Mutating an antibody Fv against Fusobacterium GroES

The surface in question is made mostly of loops, with a few strand and helix residues, and mixes charged, polar and hydrophobic side chains. It belongs to the co-chaperonin GroES of Fusobacterium nucleatum subsp. polymorphum.

Target sequence: MNIKPIGERVLLKPIKKEEKTKSGILLSSKSSNTDTKNEAEVVALGKGEKLEGIKVGDKVIFNKFSGNEIEDGDIKYLIVNADDILAVIE

Starting Fv: VH: EVQLVQSGAEVKKPGSSVKVSCKASGGTFSNSAISWVRQAPGQGLEWMGGIGPASGNTNYAQKFQGRVTITADESTSTAYMELSSLRSEDTAVYYCARIDYDTDAIDSWGQGTLVTVSS VL: NFMLTQPHSVSESPGKTVTISCTRSSGSITSNYVYWYQQRPGSAPTTVIYRDDERLSGVPDRFSGSIDSSSNSASLTISGLKTEDEADYYCQSSQFFWSNLVFGGGTKLTVL

In silico complex, binder last:
């Protein structure tokens, strides 16, 4: 499925990070979900002035209590308004 | 400490609607999510949907899609849940719950609102 | 979508230790955080454990949470049982952040 945001909207893929011990060993007995992280990769863009400076492939910080969840197979995405993107990570 | 105070119990006829309020105090409303969870008599907890008050964005459980509407008013720190086309199986205690932005935990539950649907 | 399965009831004597399981039906238990709630009769739920193993402020350290990826389950362990611990306990996870919350069926704990 190929999802294209309409208007000043952005399709995001949330970024997961694995928890590790101080020695770098993965914590297999604890959830690997990074719930405190609000970072995502921009997968697709709509159109509009608020999207200036945002490109496909950018890493962004977003408001995690926003957006609409979309499933495509096993992959979960968010569509958010440009206003819910707080920063681009360079 | 966040407190959530809900509106009082209601008795409704099948086919009507109910609107339950949930007022938050003692914490930030805009950097949270408000979730609605119901519990039928003798049953477990069932998620209905939620809202991010700052964004206005909502998510609904598929079972309730089309019958439930969740809104929030930041100026009064109040969330609302309206359930339409009521049936007898909608008889339940309805809870609001606050999800904290930083911890992702529900850190407060409302006292519950009993909605009874009977002919 | 997945389900969380809990035993219907457990019982144990004051001073002893009880463990309540929460088994995930599909996908890994480690994909999403697990939360635990206590509900005393006639009362609203209260949060006990968040993010698998963290206690909410004010919760005694005799309550602990854990994850066992090999059995695809989470557990709530209560040591030094007190009569006031008699309640229903629910585990909860989600499919995505703050949406599609999934609750376990609940476990009635009796302290005899």
């Amino acid at each position: 499925m190929n999802i294209k945001p309409i208007g000043e909207r952005v399709l995001l893929k949330p970024i997961k990070k694995e928890e590790k011990t101080k020695s770098g060993i993965l914590l297999s007995s604890k959830s690997s979900n990074t719930d405190t992280k609000n970072e995502a990769e921009v997968v697709a863009l709509g159109k509009g002035e608020k999207l200036e400076g945002i490109k496909v492939g950018d890493k962004v910080i977003f408001n995690k209590f926003s957006g609409n969840e979309i499933e495509d197979g096993d992959i979960k995405y968010l569509i958010v308004n440009a206003d819910d993107i707080l920063a681009v990570i360079e | 400490e966040v407190q959530l105070v809900q509106s009082g119990a209601e008795v409704k006829k099948p086919g009507s609607s109910v609107k339950v309020s949930c007022k938050a105090s003692g914490g930030t409303f805009s950097n949270s999510a408000i979730s609605w969870v119901r519990q039928a008599p003798g049953q477990g907890l069932e998620w209905m949907g939620g809202i991010g008050p700052a964004s206005g964005n909502t998510n609904y459980a598929q079972k309730f899609q089309g019958r439930v509407t969740i809104t929030a008013d930041e100026s009064t720190s109040t969330a609302y849940m309206e359930l339409s086309s009521l049936r007898s199986e909608d008889t339940a205690v309805y809870y609001c719950a606050r999800i904290d932005y930083d911890t992702d935990a529900i850190d407060s539950w409302g006292q519950g609102t009993l909605v009874t649907v009977s002919s | 979508n997945f389900m969380l399965t809990q035993p219907h009831s457990v019982s144990e004597s004051p001073g002893k230790t009880v463990t309540i399981s929460c088994t995930r039906s599909s996908g890994s238990i480690t994909s999403n955080y697990v939360y635990w709630y206590q509900q005393r009769p006639g009362s609203a739920p209260t949060t006990v454990i968040y993010r698998d193993d963290e206690r909410l402020s004010g919760v005694p350290d005799r309550f602990s949470g854990s994850i066992d990826s090999s059995s695809n389950s989470a557990s709530l362990t209560i040591s030094g049982l007190k009569t006031e611990d008699e309640a229903d306990y629910y585990c909860q996870s989600s499919q995505f952040f703050w949406s599609n919350l999934v609750f376990g069926g609940g476990t009635k704990l009796t302290v005899l």

All structures and binding effects here are computed, not measured. Binder residues are marked HC (heavy chain) or LC (light chain), and numbering runs sequentially along each chain, not by an antibody scheme. Each round mutates the template, meaning the best design so far.

1. Problem: How does LC F97→N alter recognition of the target? Solution: Predicted recognition is about the same. A small amide replaces an aromatic ring in CDR-L3, but neither version settles into a reliable pose, so contacts cannot be compared. The starting design remains the template.

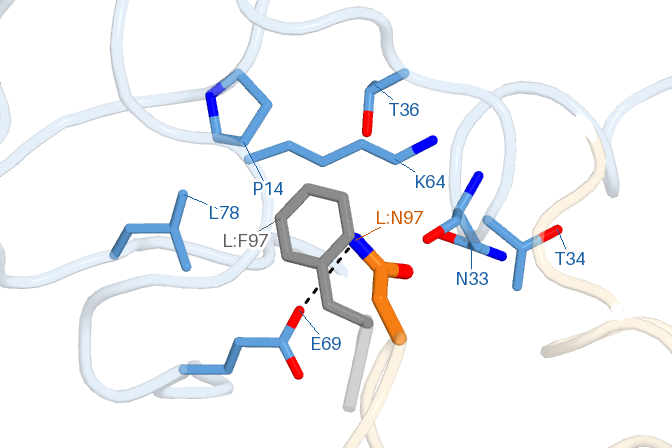
LC F97→N, with the old side chain gray, the new one orange and target residues, including K64 and E69, blue. The close-ups each come from a single predicted structure, whose polar contacts are dashed; the text counts only contacts that most of the models share.

2. Problem: Is LC F96→W with LC W98→A deleterious to binding? Solution: Yes, the pair is predicted to be deleterious, and it is dropped. One CDR-L3 aromatic grows while another disappears. With no dependable pose and no separate test, neither can be blamed alone.

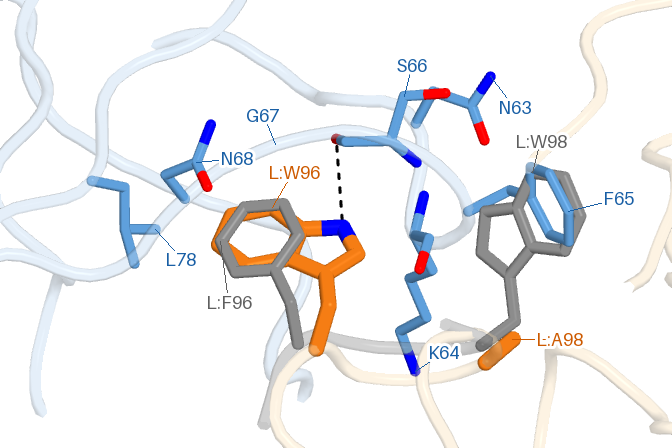
LC F96→W and LC W98→A, with the old binder laid onto the new pose, beside target N63 through N68.

3. Problem: Does LC F97→T cost us anything in binding? Solution: No, modelled binding holds. The CDR-L3 threonine rests against target K64, whereas the phenylalanine version has no trustworthy placement. That contact brings no clear advantage, and the template stays.

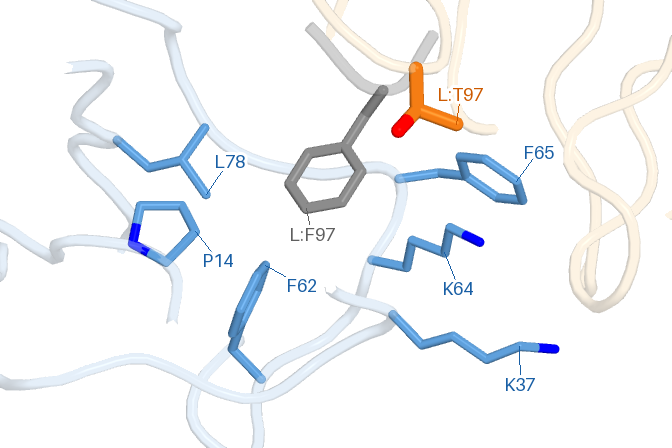
LC F97→T with target K37, F62, K64 and F65.

4. Problem: With HC N57→L, would the binder hold the target more firmly? Solution: No, it is expected to hold about as firmly as before. This CDR-H2 position turns from polar to hydrophobic, but the docking stays uncertain, and the mutation is not kept.

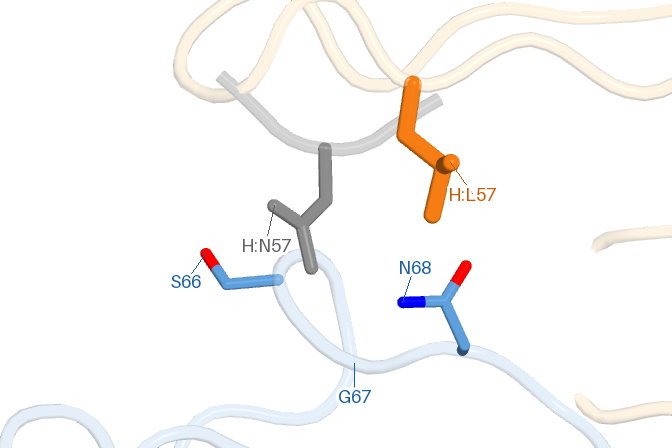
HC N57→L with target S66, G67 and N68.

5. Problem: How do LC Y33→T and LC D52→N alter recognition? Solution: Computed recognition is essentially unchanged. CDR-L1 loses a ring and CDR-L2 a negative charge, with no well-defined pose before or after. Neither mutation is retained.

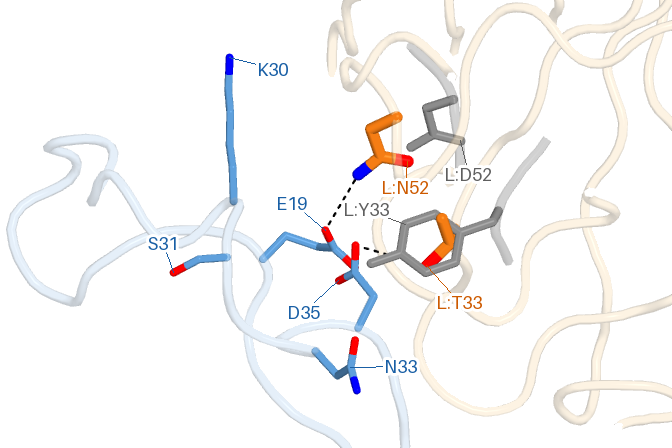
LC Y33→T and LC D52→N with target E19, K30 and D35.

6. Problem: Are LC L56→M and LC S99→T deleterious to binding? Solution: Yes, slightly, by prediction, so the template stands. Both are conservative changes, in CDR-L2 and CDR-L3 respectively, and no reliable contacts explain the dip.

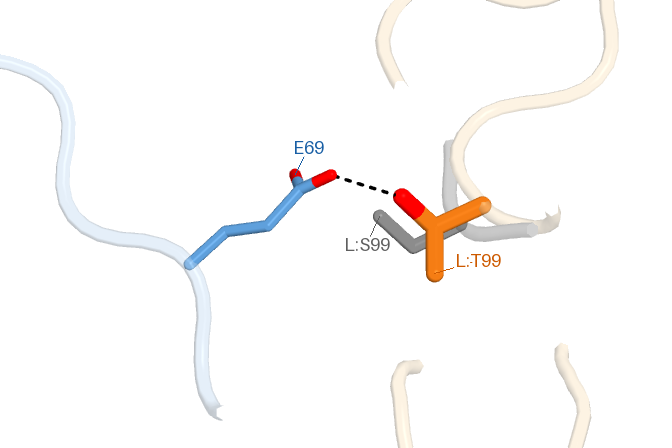
LC S99→T with target E69.

7. Problem: Does HC Y101→S cost any binding? Solution: No cost is predicted, nor any gain, and tyrosine stays. Because neither design docks convincingly, this says little about the value of the CDR-H3 ring in a formed interface.

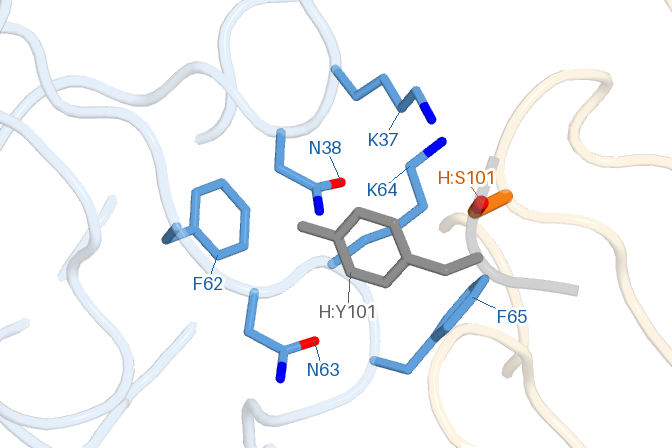
HC Y101→S with target N63, K64 and F65.

8. Problem: Would HC S32→M and HC D102→T give a firmer hold? Solution: No, the modelled hold is less firm, and both are discarded. CDR-H1 gains hydrophobic bulk and CDR-H3 loses a charge, but the poses are too uncertain to show why the pair suffers.

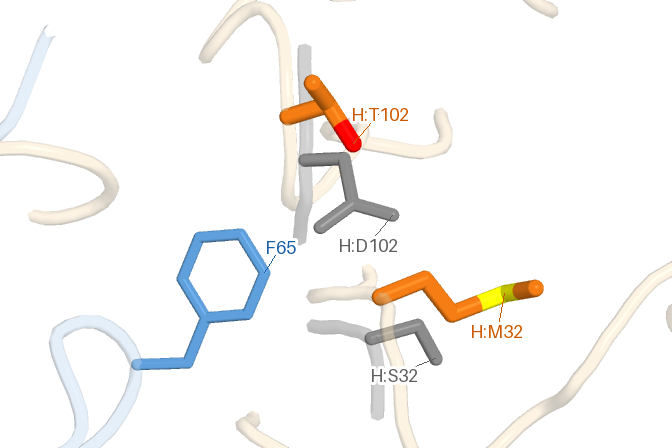
HC S32→M and HC D102→T with target F65.

9. Problem: How do LC N32→E and LC Y33→D alter recognition? Solution: Predicted recognition improves greatly, and this design becomes the template. The previously unsettled binder now has a defined contact in CDR-L1, where LC D33 forms a salt bridge with target K37. LC E32 finds no lasting partner. Added negative charge plausibly suits this lysine-rich surface, and the uncharged threonine at LC 33 in round 5 could make no such bridge. Still, the two acids arrive together, so the credit belongs to the pair.

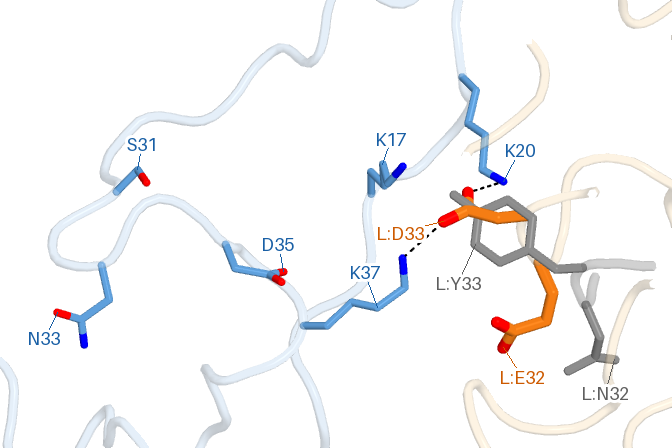
LC N32→E and LC Y33→D with target K17, K20, D35 and K37.

10. Problem: Is HC N57→L with LC D53→Q deleterious to binding? Solution: Yes, the predicted loss is large, and both are rejected. HC N57 lies against target S66 and G67 and hydrogen-bonds to the G67 backbone. Leucine touches both and reaches target N68, but the bond is gone. In CDR-L2, LC Q53 bonds to the target G24 backbone, where aspartate has no stable contact. Elsewhere, HC Y101 gains a hydrogen bond to target N38, and LC E32 and LC D33 gain salt bridges to target K37 and K17 respectively, yet LC F97 loses its contacts with target K64 and F65. The losses around the target's K64 to G67 loop may outweigh these gains, though neither mutation is isolated here. Leucine's neutrality in round 4 could reflect having no settled interface to disturb.

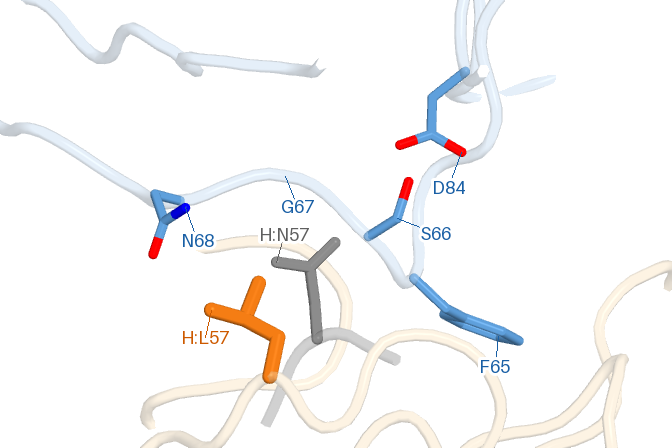
HC N57→L with target F65, S66, G67 and N68.

11. Problem: Do HC N57→T and LC S31→D cost us anything? Solution: No, they gain predicted binding, and both enter the template. Threonine, unlike leucine, preserves the hydrogen bond to the target G67 backbone as well as the fit against S66 and G67. In CDR-L1, LC D31 bonds through its backbone to target K16, where serine has no persistent contact. Its charge may also suit the nearby lysines, but the two mutations' contributions cannot be separated.

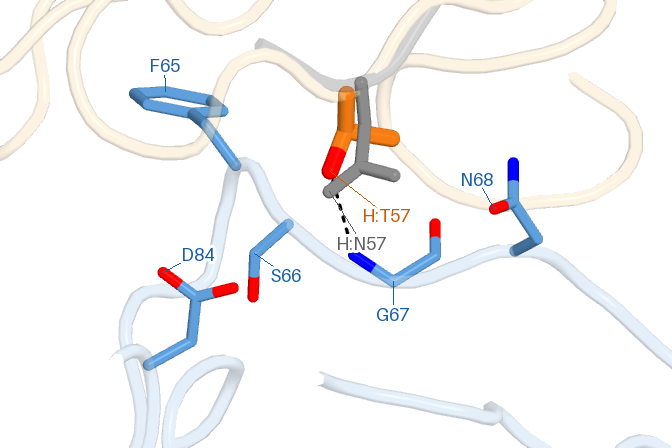
HC N57→T with target F65, S66, G67 and N68.

12. Problem: With LC D52→Y, would the binder hold on more firmly? Solution: No, the computed hold is about as firm as before, and aspartate stays. Its salt bridge to target K20 gives way to tyrosine leaning on target S28. Meanwhile LC E32 gains a salt bridge to target K16, and HC D104 meets target K37 but approaches the like charge of target D35. These changes may roughly cancel.

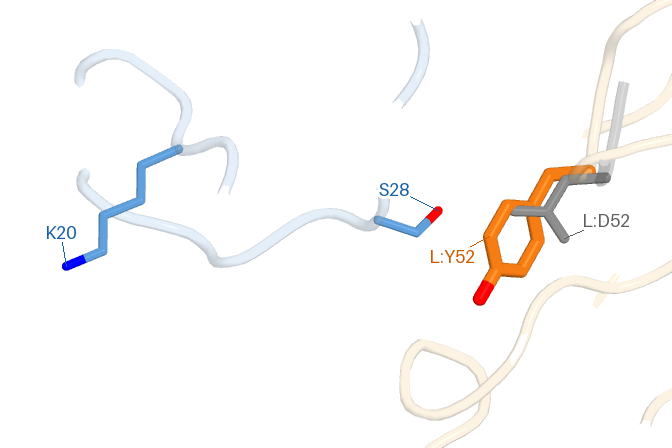
LC D52→Y with target K20 and S28.

13. Problem: How does LC Q95→K alter recognition? Solution: Modelled recognition is much the same, so the template is unchanged. This CDR-L3 position keeps its backbone hydrogen bond to target K76 and adds a salt bridge to target E71. However, HC T57 loses its close fit with target G67, the backbone bond of LC D31 shifts from target K16 to K17, and HC D104 again touches target K37 while nearing D35. The new bridge is perhaps offset by these shifts.

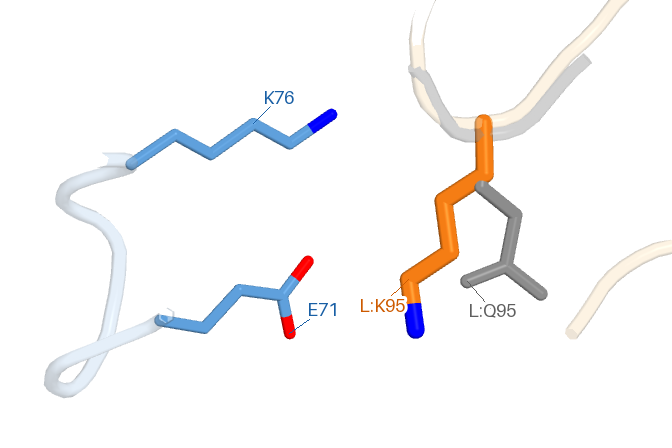
LC Q95→K with target E71 and K76.

14. Problem: Is HC I99→R deleterious to binding? Solution: No, it is predicted to be advantageous, and it is kept. Both side chains at this CDR-H3 position sit against target F65. Arginine's long chain and flat, charged tip can suit an aromatic ring, but the unchanged contact does not itself explain the gain.

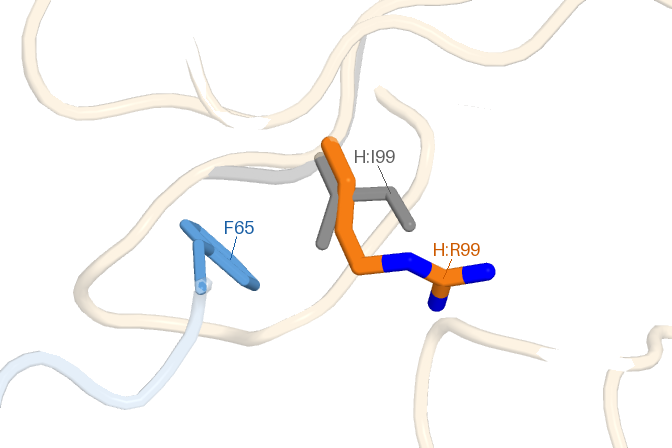
HC I99→R with target F65.

The best design overall carries HC N57→T, HC I99→R, LC S31→D, LC N32→E and LC Y33→D. It is predicted to bind far better than the start, with a confidently modelled interface.

Final Fv: VH: EVQLVQSGAEVKKPGSSVKVSCKASGGTFSNSAISWVRQAPGQGLEWMGGIGPASGTTNYAQKFQGRVTITADESTSTAYMELSSLRSEDTAVYYCARRDYDTDAIDSWGQGTLVTVSS VL: NFMLTQPHSVSESPGKTVTISCTRSSGSITDEDVYWYQQRPGSAPTTVIYRDDERLSGVPDRFSGSIDSSSNSASLTISGLKTEDEADYYCQSSQFFWSNLVFGGGTKLTVL

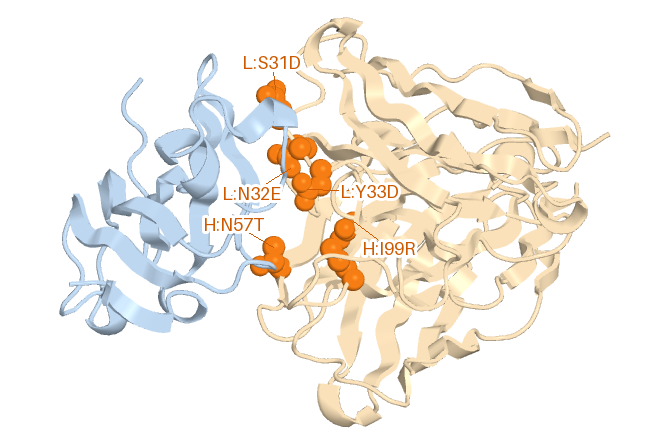
The whole final complex, with the target pale blue, the binder pale orange and side chains that differ from the start as orange spheres.

The predictions favor a binder that surrounds target F65 and its loop, using the aromatics HC Y101, LC F97 and LC W98, the small HC A33, and arginine in preference to isoleucine at HC 99. Small polar residues line the same stretch: HC S55 and HC T57 bond to the target backbone, and the backbone of HC T58 bonds to target N68. LC Q95, LC F96 and LC S99 extend the interface to target E69 and K76. Most of these roles rest on modelled contacts rather than isolated mutations.

They also favor acids facing the target's lysines, with an acidic CDR-L1 whose LC D33 pairs with target K37, and HC D104 pairing with target K37 and K64. They argue against giving up the hydrogen bond at HC 57 and the aromatic contacts of LC F97, even in exchange for extra salt bridges elsewhere.